Substitutions in an antibody Fv directed at a Bacteroidota copper chaperone

The surface that this antibody Fv covers on its target, a copper chaperone from Bacteroidota, takes in a cysteine-bearing loop and the helix that follows it, a neighbouring strand and turn, and a loop near the C-terminus. All structures and binding effects described here are computed predictions, not measurements.

Target sequence: MKTIELKIPNLKCMGCVNTVHSNLKKMDGVVNVDSNLSTKTTVVEYDENIVTPEAMVKTLGSIGYPVE

Starting design: VH: EVQLVESGGGLVKPGGSLRLSCAASGFTFDKTVMSWVRQTPEKRLEWVATIEPKGKYKYFPDSVQGRFTISRDNAKNSLYLQMNSLRAEDTAVYYCARWVVKEGESYLDSWGQGTTVTVSS VL: DIVMTQTPLSLSVTPGQPASISCKSSQSLLNSDGNNFLNWYLQKPGQSPQLLIYLASNRFSGVPDRFSGSGSGTDFTLKISRVEAEDVGVYYCLQLVEIPYTFGGGTKVEIK

Binder residues carry the prefix H: or L: for the heavy or light chain, and target residues carry none. Numbering runs sequentially along each chain.

In the starting model, H:Val33, H:Tyr59, H:Trp99, H:Val101 and H:Ser106 surround Met14, and CDR-H3 continues along the helix. CDR-H2 covers Asp34 to Ser38, CDR-L1 reaches Asn10, Cys13, Thr19, Gly64 and Tyr65, and CDR-L3 meets Lys12 and Lys40. Each step makes one substitution in the incumbent, the best design so far, and only an improvement is carried forward.

L:L96R is predicted to bind far more weakly than the incumbent. L:Leu96, in CDR-L3, only grazes Cys13, and the arginine variant cannot be placed reliably on the target. A long, charged side chain may disturb the packing beneath the loops.

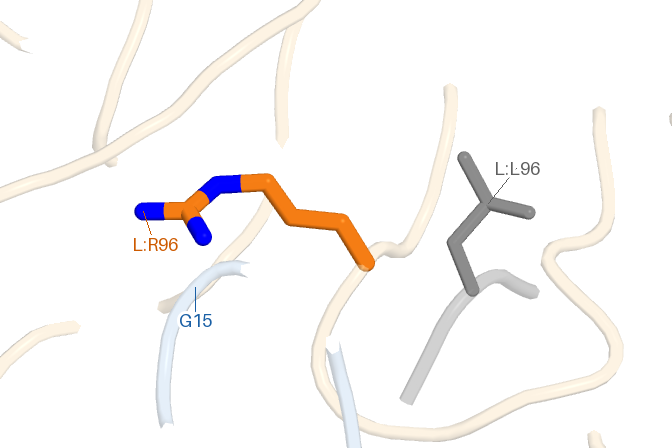
L:L96R near Gly15, with the old side chain in gray, the new one in orange and the target in blue. Each close-up shows one of several predicted models, with close polar atoms joined by dashes; the text counts only contacts that most of the models share.

For L:S32F, the expected result is worse binding. L:Ser32, in CDR-L1, hydrogen-bonds to Asn10 and the Gly64 backbone. Phenylalanine lies against these residues and Tyr65 but makes neither bond, and H:Gly104 also loses its bonds to Gly15 and Thr19. The cost may lie partly in that disturbance of CDR-H3.

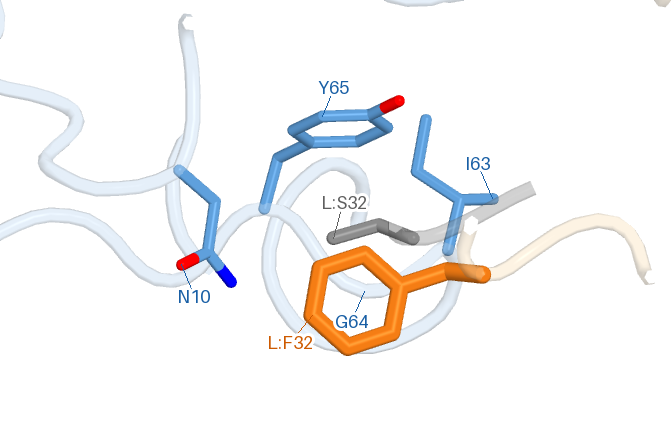
L:S32F beside Asn10, Ile63, Gly64 and Tyr65.

Under H:K102Y, predicted affinity goes down. H:Lys102, in CDR-H3, brushes Gly15 and Asn18, while the tyrosine bonds to Asn18 through its backbone. The light chain gains contacts, but H:Tyr59 loses Met14 and Ser38 and H:Glu103 loses Thr19, which may outweigh the gains.

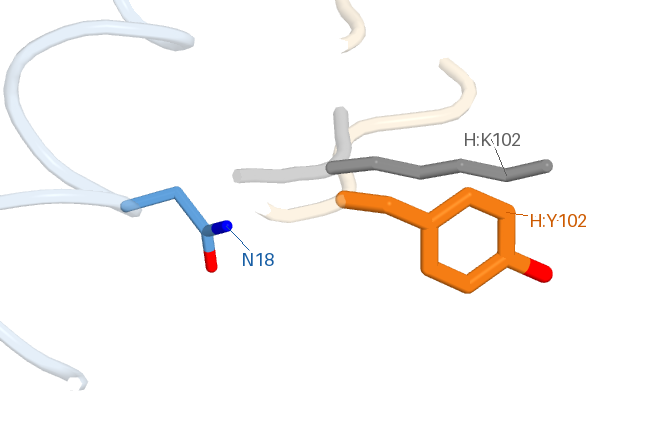
H:K102Y beside Asn18.

The H:S106D variant's engagement with the target is predicted to intensify, and it becomes the incumbent. The serine in CDR-H3 rests against Met14, whereas aspartate meets Gly15 and hydrogen-bonds to its backbone. A carboxylate plausibly suits the start of a helix, where backbone amides lack partners. L:Asn31 and L:Ile99 also gain bonds to Tyr65 and Lys12 respectively, although some heavy-chain contacts lapse, including that of H:Trp99 with Met14.

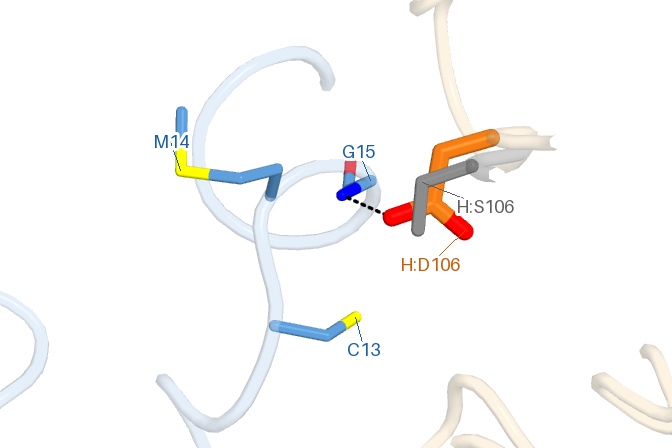
H:S106D beside Cys13, Met14 and Gly15.

The L:I99L variant is expected to bind about as well as the incumbent. Both isomers touch Leu37 from CDR-L3 and form a main-chain hydrogen bond with Lys12, so the position of the branch appears to matter little. Isoleucine stays.

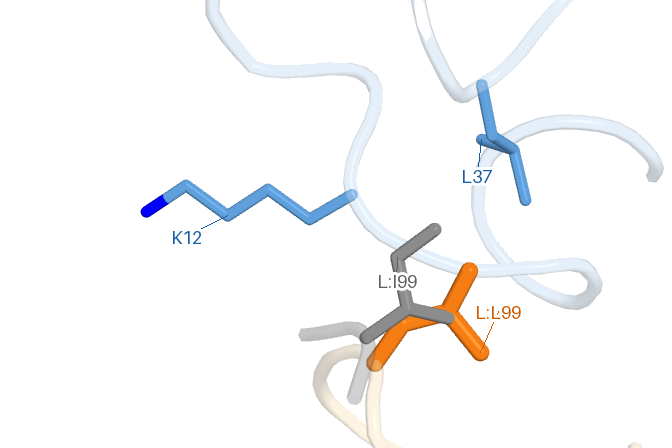
L:I99L with Lys12 and Leu37.

Against the incumbent, H:Y57L is predicted to be much weaker. The tyrosine in CDR-H2 covers both Ser35 and Asn36, but leucine reaches only Asn36, and the contacts of H:Val33 with Met14 and L:Tyr101 with Cys13 disappear. A broad, flat ring probably fits this strand better than a shorter, branched side chain.

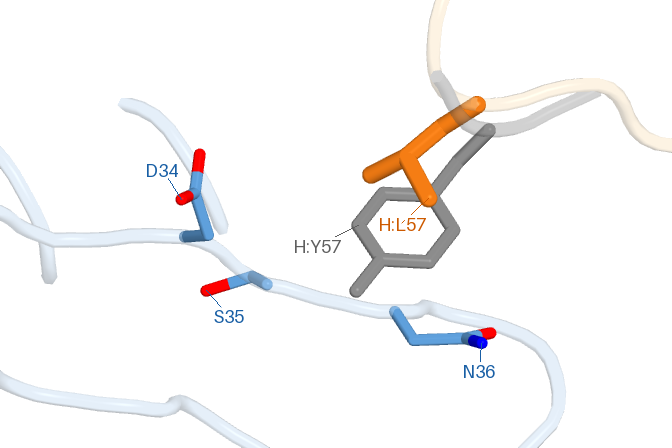
H:Y57L alongside Asp34, Ser35 and Asn36.

In short, the prediction for H:Y59N is far worse binding. H:Tyr59, also in CDR-H2, lies against Met14 and Leu37 and hydrogen-bonds to the Leu37 backbone. Asparagine exchanges all of this for a bond to Ser38, while L:Ile99 and L:Tyr101 lose their bonds to the backbones of Lys12 and Met14. The damage thus seems to spread to the light chain.

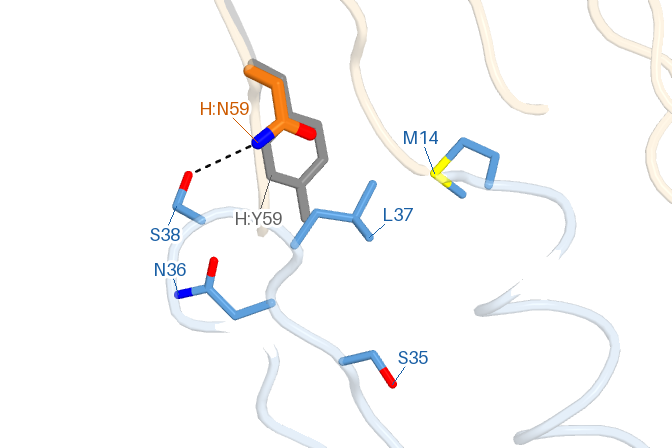
H:Y59N with Met14 and Ser35 to Ser38.

Under H:Y59D, computed affinity holds steady, and tyrosine is kept. Aspartate retains only the packing against Leu37; H:Trp99 regains Met14, and H:Asp106 loses its bond to Gly15. The ring is evidently not indispensable. The light-chain bonds lost with asparagine survive here, which may help, but the contacts do not fully explain the gap between such similar residues.

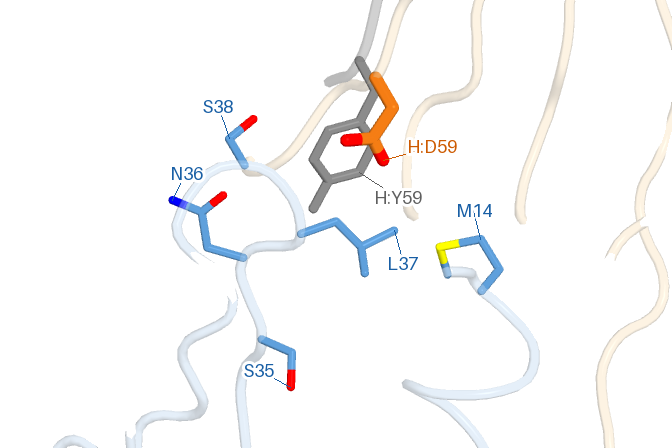
H:Y59D with Met14 and Ser35 to Ser38.

The L:S32H variant's modelled engagement remains steady, so serine stays. Like phenylalanine, histidine lies against Asn10, Gly64 and Tyr65 and gives up the bond to Gly64. This time H:Gly104 keeps its bonds, and heavy-chain gains at Met14 and Asp34 may offset light-chain losses at Lys12 and Tyr65.

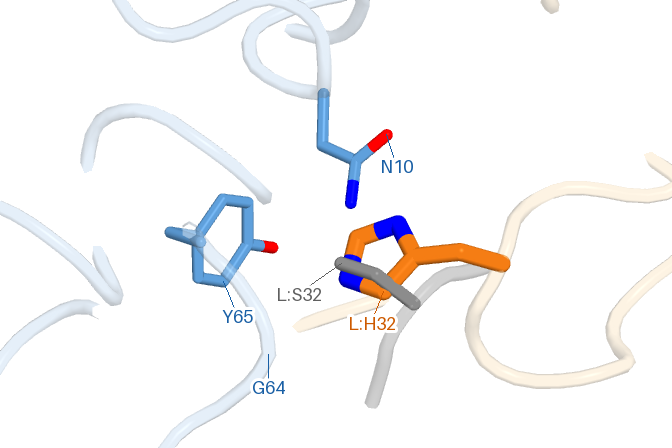
L:S32H beside Asn10, Gly64 and Tyr65.

The H:D106N variant is predicted to bind less avidly than the incumbent. Asparagine still sits against Gly15 but no longer hydrogen-bonds to its backbone. Since the two side chains are nearly the same size, the comparison suggests that aspartate's advantage comes from its charge and that bond.

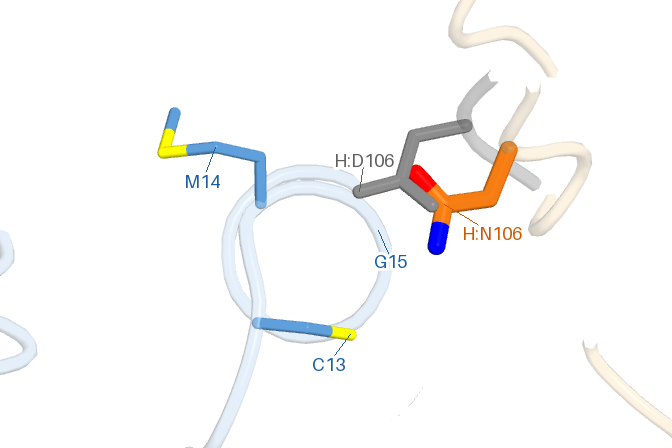
H:D106N beside Cys13, Met14 and Gly15.

L:V97Q is predicted to be equivalent to the incumbent and is not adopted. Valine and glutamine alike only skim Lys12 and Cys13 from CDR-L3, and the contacts gained and lost elsewhere appear to cancel.

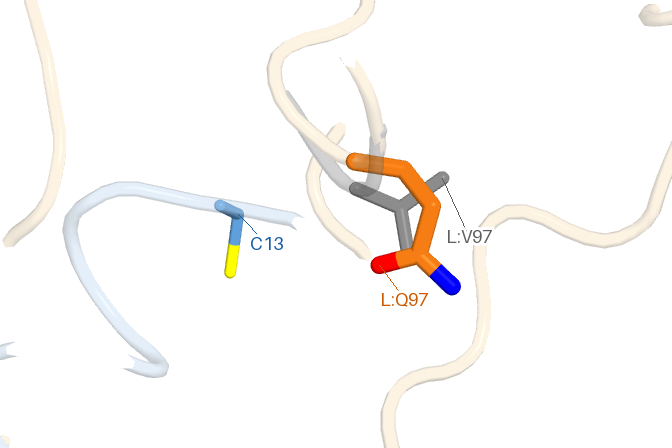
L:V97Q near Cys13.

For L:F37V, the expected result is far better binding, and this variant, which retains H:S106D, becomes the incumbent. L:Phe37, in CDR-L1, presses against Cys13, whereas valine has no lasting contact with the target. H:Tyr59 gains Ser38, H:Trp99 gains Met14 and H:Glu103 replaces H:Val101 against Asn18, while CDR-L1 loses bonds to Gly64 and Tyr65. Removing bulk may let the target settle against the heavy chain, though the contacts alone do not account for so large a gain.

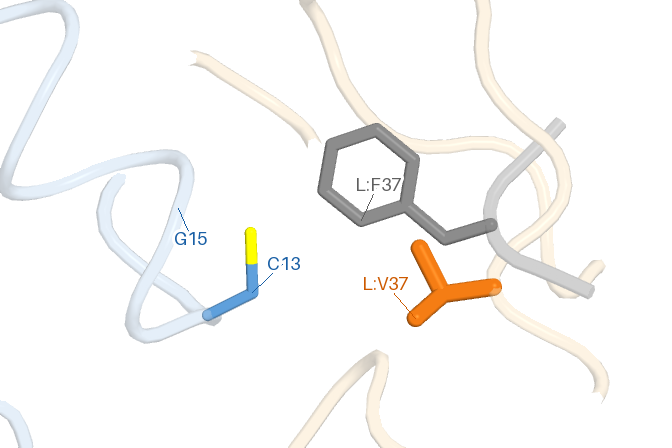
L:F37V near Cys13 and Gly15.

Under H:V101H, modelled affinity falls. The valine in CDR-H3 touches Met14; histidine keeps that contact and adds Asn18, but H:Tyr59 loses Met14. The larger, more polar ring may distort the pocket around the methionine.

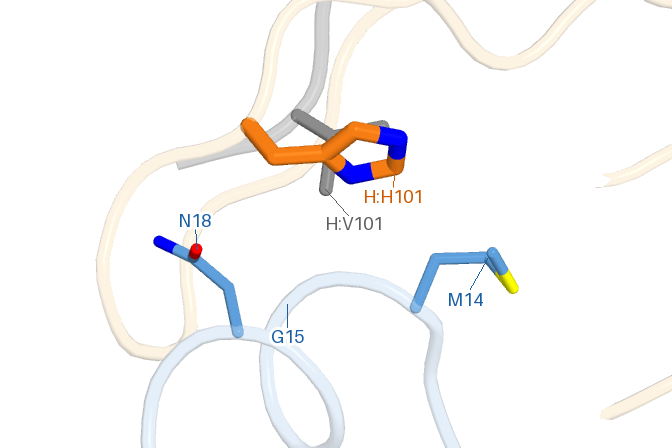
H:V101H beside Met14, Gly15 and Asn18.

The L:D33Y variant's engagement is predicted to fade sharply. L:Asp33, in CDR-L1, fits against Thr19 and Tyr65 and hydrogen-bonds to both, bridging the helix and the C-terminal loop. Tyrosine hardly meets either, and H:Gly104 loses its bond to Gly15. A short acceptor seems well matched to these two hydroxyl-bearing residues.

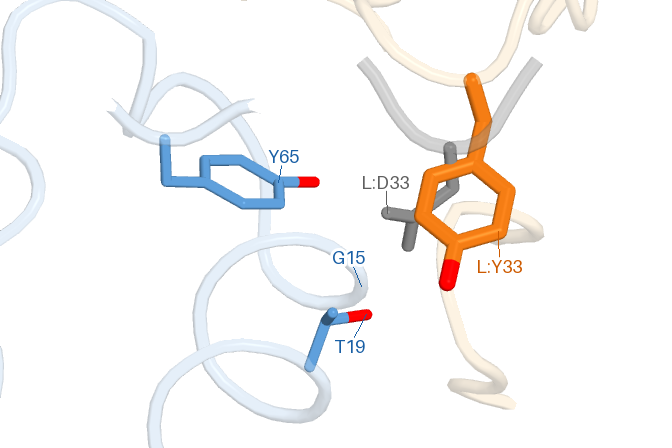
L:D33Y with Gly15, Thr19 and Tyr65.

The L:Y101K variant is expected to bind far less avidly than the incumbent. L:Tyr101, in CDR-L3, makes only glancing contact with Met14 and Leu37, and lysine makes none that persists. Yet H:Tyr59 loses Met14, L:Asn31 loses Cys13 and L:Glu98 loses Lys12, suggesting that the ring holds its neighbours in place.

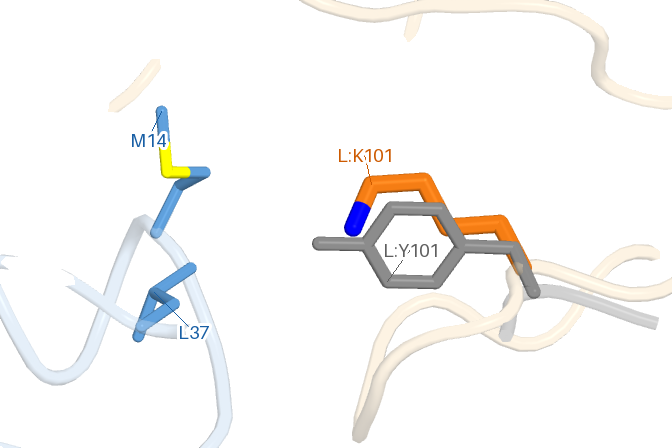
L:Y101K near Met14 and Leu37.

Relative to the incumbent, L:N31L is predicted to be much weaker. The asparagine in CDR-L1 sits against Cys13, whereas leucine only grazes Cys13 and Cys16. H:Tyr59 loses Met14, H:Glu103 loses Asn18 and Ser22, and new links from H:Lys54 to Asn32 and Asp34 do not compensate. The polar amide may help to shape its loop.

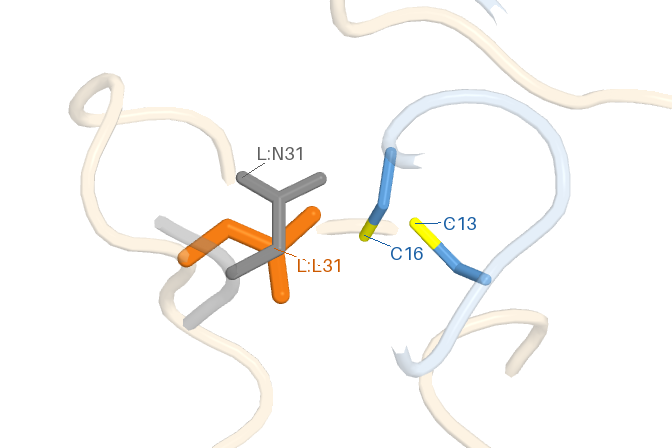
L:N31L beside Cys13 and Cys16.

In brief, the prediction for L:Y101I is worse binding. Isoleucine lacks even the tyrosine's light touch on Met14 and Leu37, and the same neighbouring contacts vanish as with lysine. The penalty is smaller, perhaps because a hydrophobic residue is easier to accommodate here, or because H:Lys54 gains a salt bridge to Asp34.

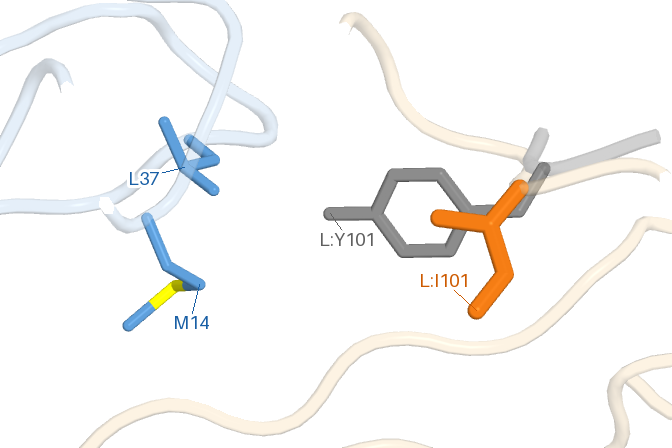
L:Y101I near Met14 and Leu37.

Under H:E52D, expected affinity holds steady, and glutamate stays. H:Glu52, in CDR-H2, scarcely reaches Met14, and the shorter aspartate has no stable target contact, while L:Ser32 regains its bond to Gly64. With the charge preserved, there seems to be little to lose.

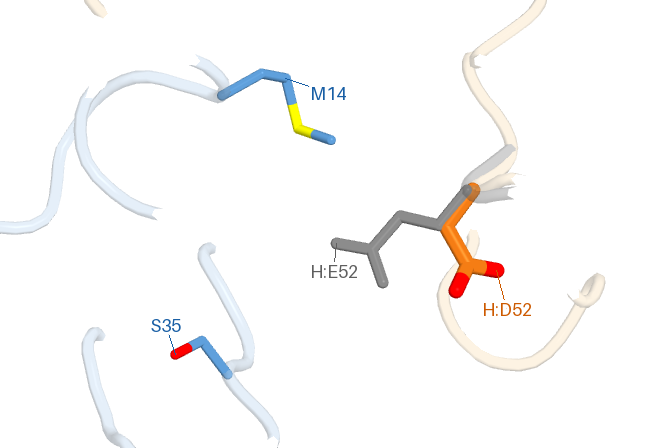
H:E52D near Met14 and Ser35.

The best design overall is H:S106D + L:F37V, which has a confidently modelled interface and is predicted to bind far better than the starting design.

Final design: VH: EVQLVESGGGLVKPGGSLRLSCAASGFTFDKTVMSWVRQTPEKRLEWVATIEPKGKYKYFPDSVQGRFTISRDNAKNSLYLQMNSLRAEDTAVYYCARWVVKEGEDYLDSWGQGTTVTVSS VL: DIVMTQTPLSLSVTPGQPASISCKSSQSLLNSDGNNVLNWYLQKPGQSPQLLIYLASNRFSGVPDRFSGSGSGTDFTLKISRVEAEDVGVYYCLQLVEIPYTFGGGTKVEIK

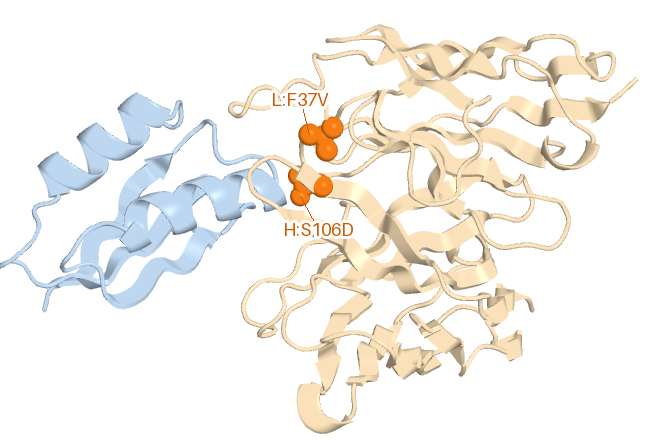
The whole final complex, with the target in pale blue, the binder in pale orange and the side chains of H:Asp106 and L:Val37 as orange spheres.

The predictions favor a binder that encloses Met14 in largely hydrophobic side chains, here H:Val33, H:Tyr59, H:Trp99 and H:Val101, and meets the helix with well-placed polar groups. They prefer aspartate at H:106 for the Gly15 backbone and at L:33 for Thr19 and Tyr65, alongside the main-chain bonds of H:Gly104. They also favor tyrosine at H:57 over the strand, asparagine at L:31 against Cys13, a supporting tyrosine at L:101, and valine over the bulkier phenylalanine at L:37. Salt bridges from H:Lys56 to Asp34 and from L:Glu98 to Lys40 are present, but their worth is untested.

The models tolerate leucine at L:99, glutamine at L:97, histidine at L:32 and aspartate at H:52 or H:59, without gain. They disfavor large rings at L:33, H:101 and H:102, phenylalanine at L:32, asparagine at H:59 or H:106, and aliphatic replacements at H:57, L:31 and L:101. Positive charge at L:96 or L:101 is also best avoided: the predicted cost is large, even though the original residues hardly meet the target.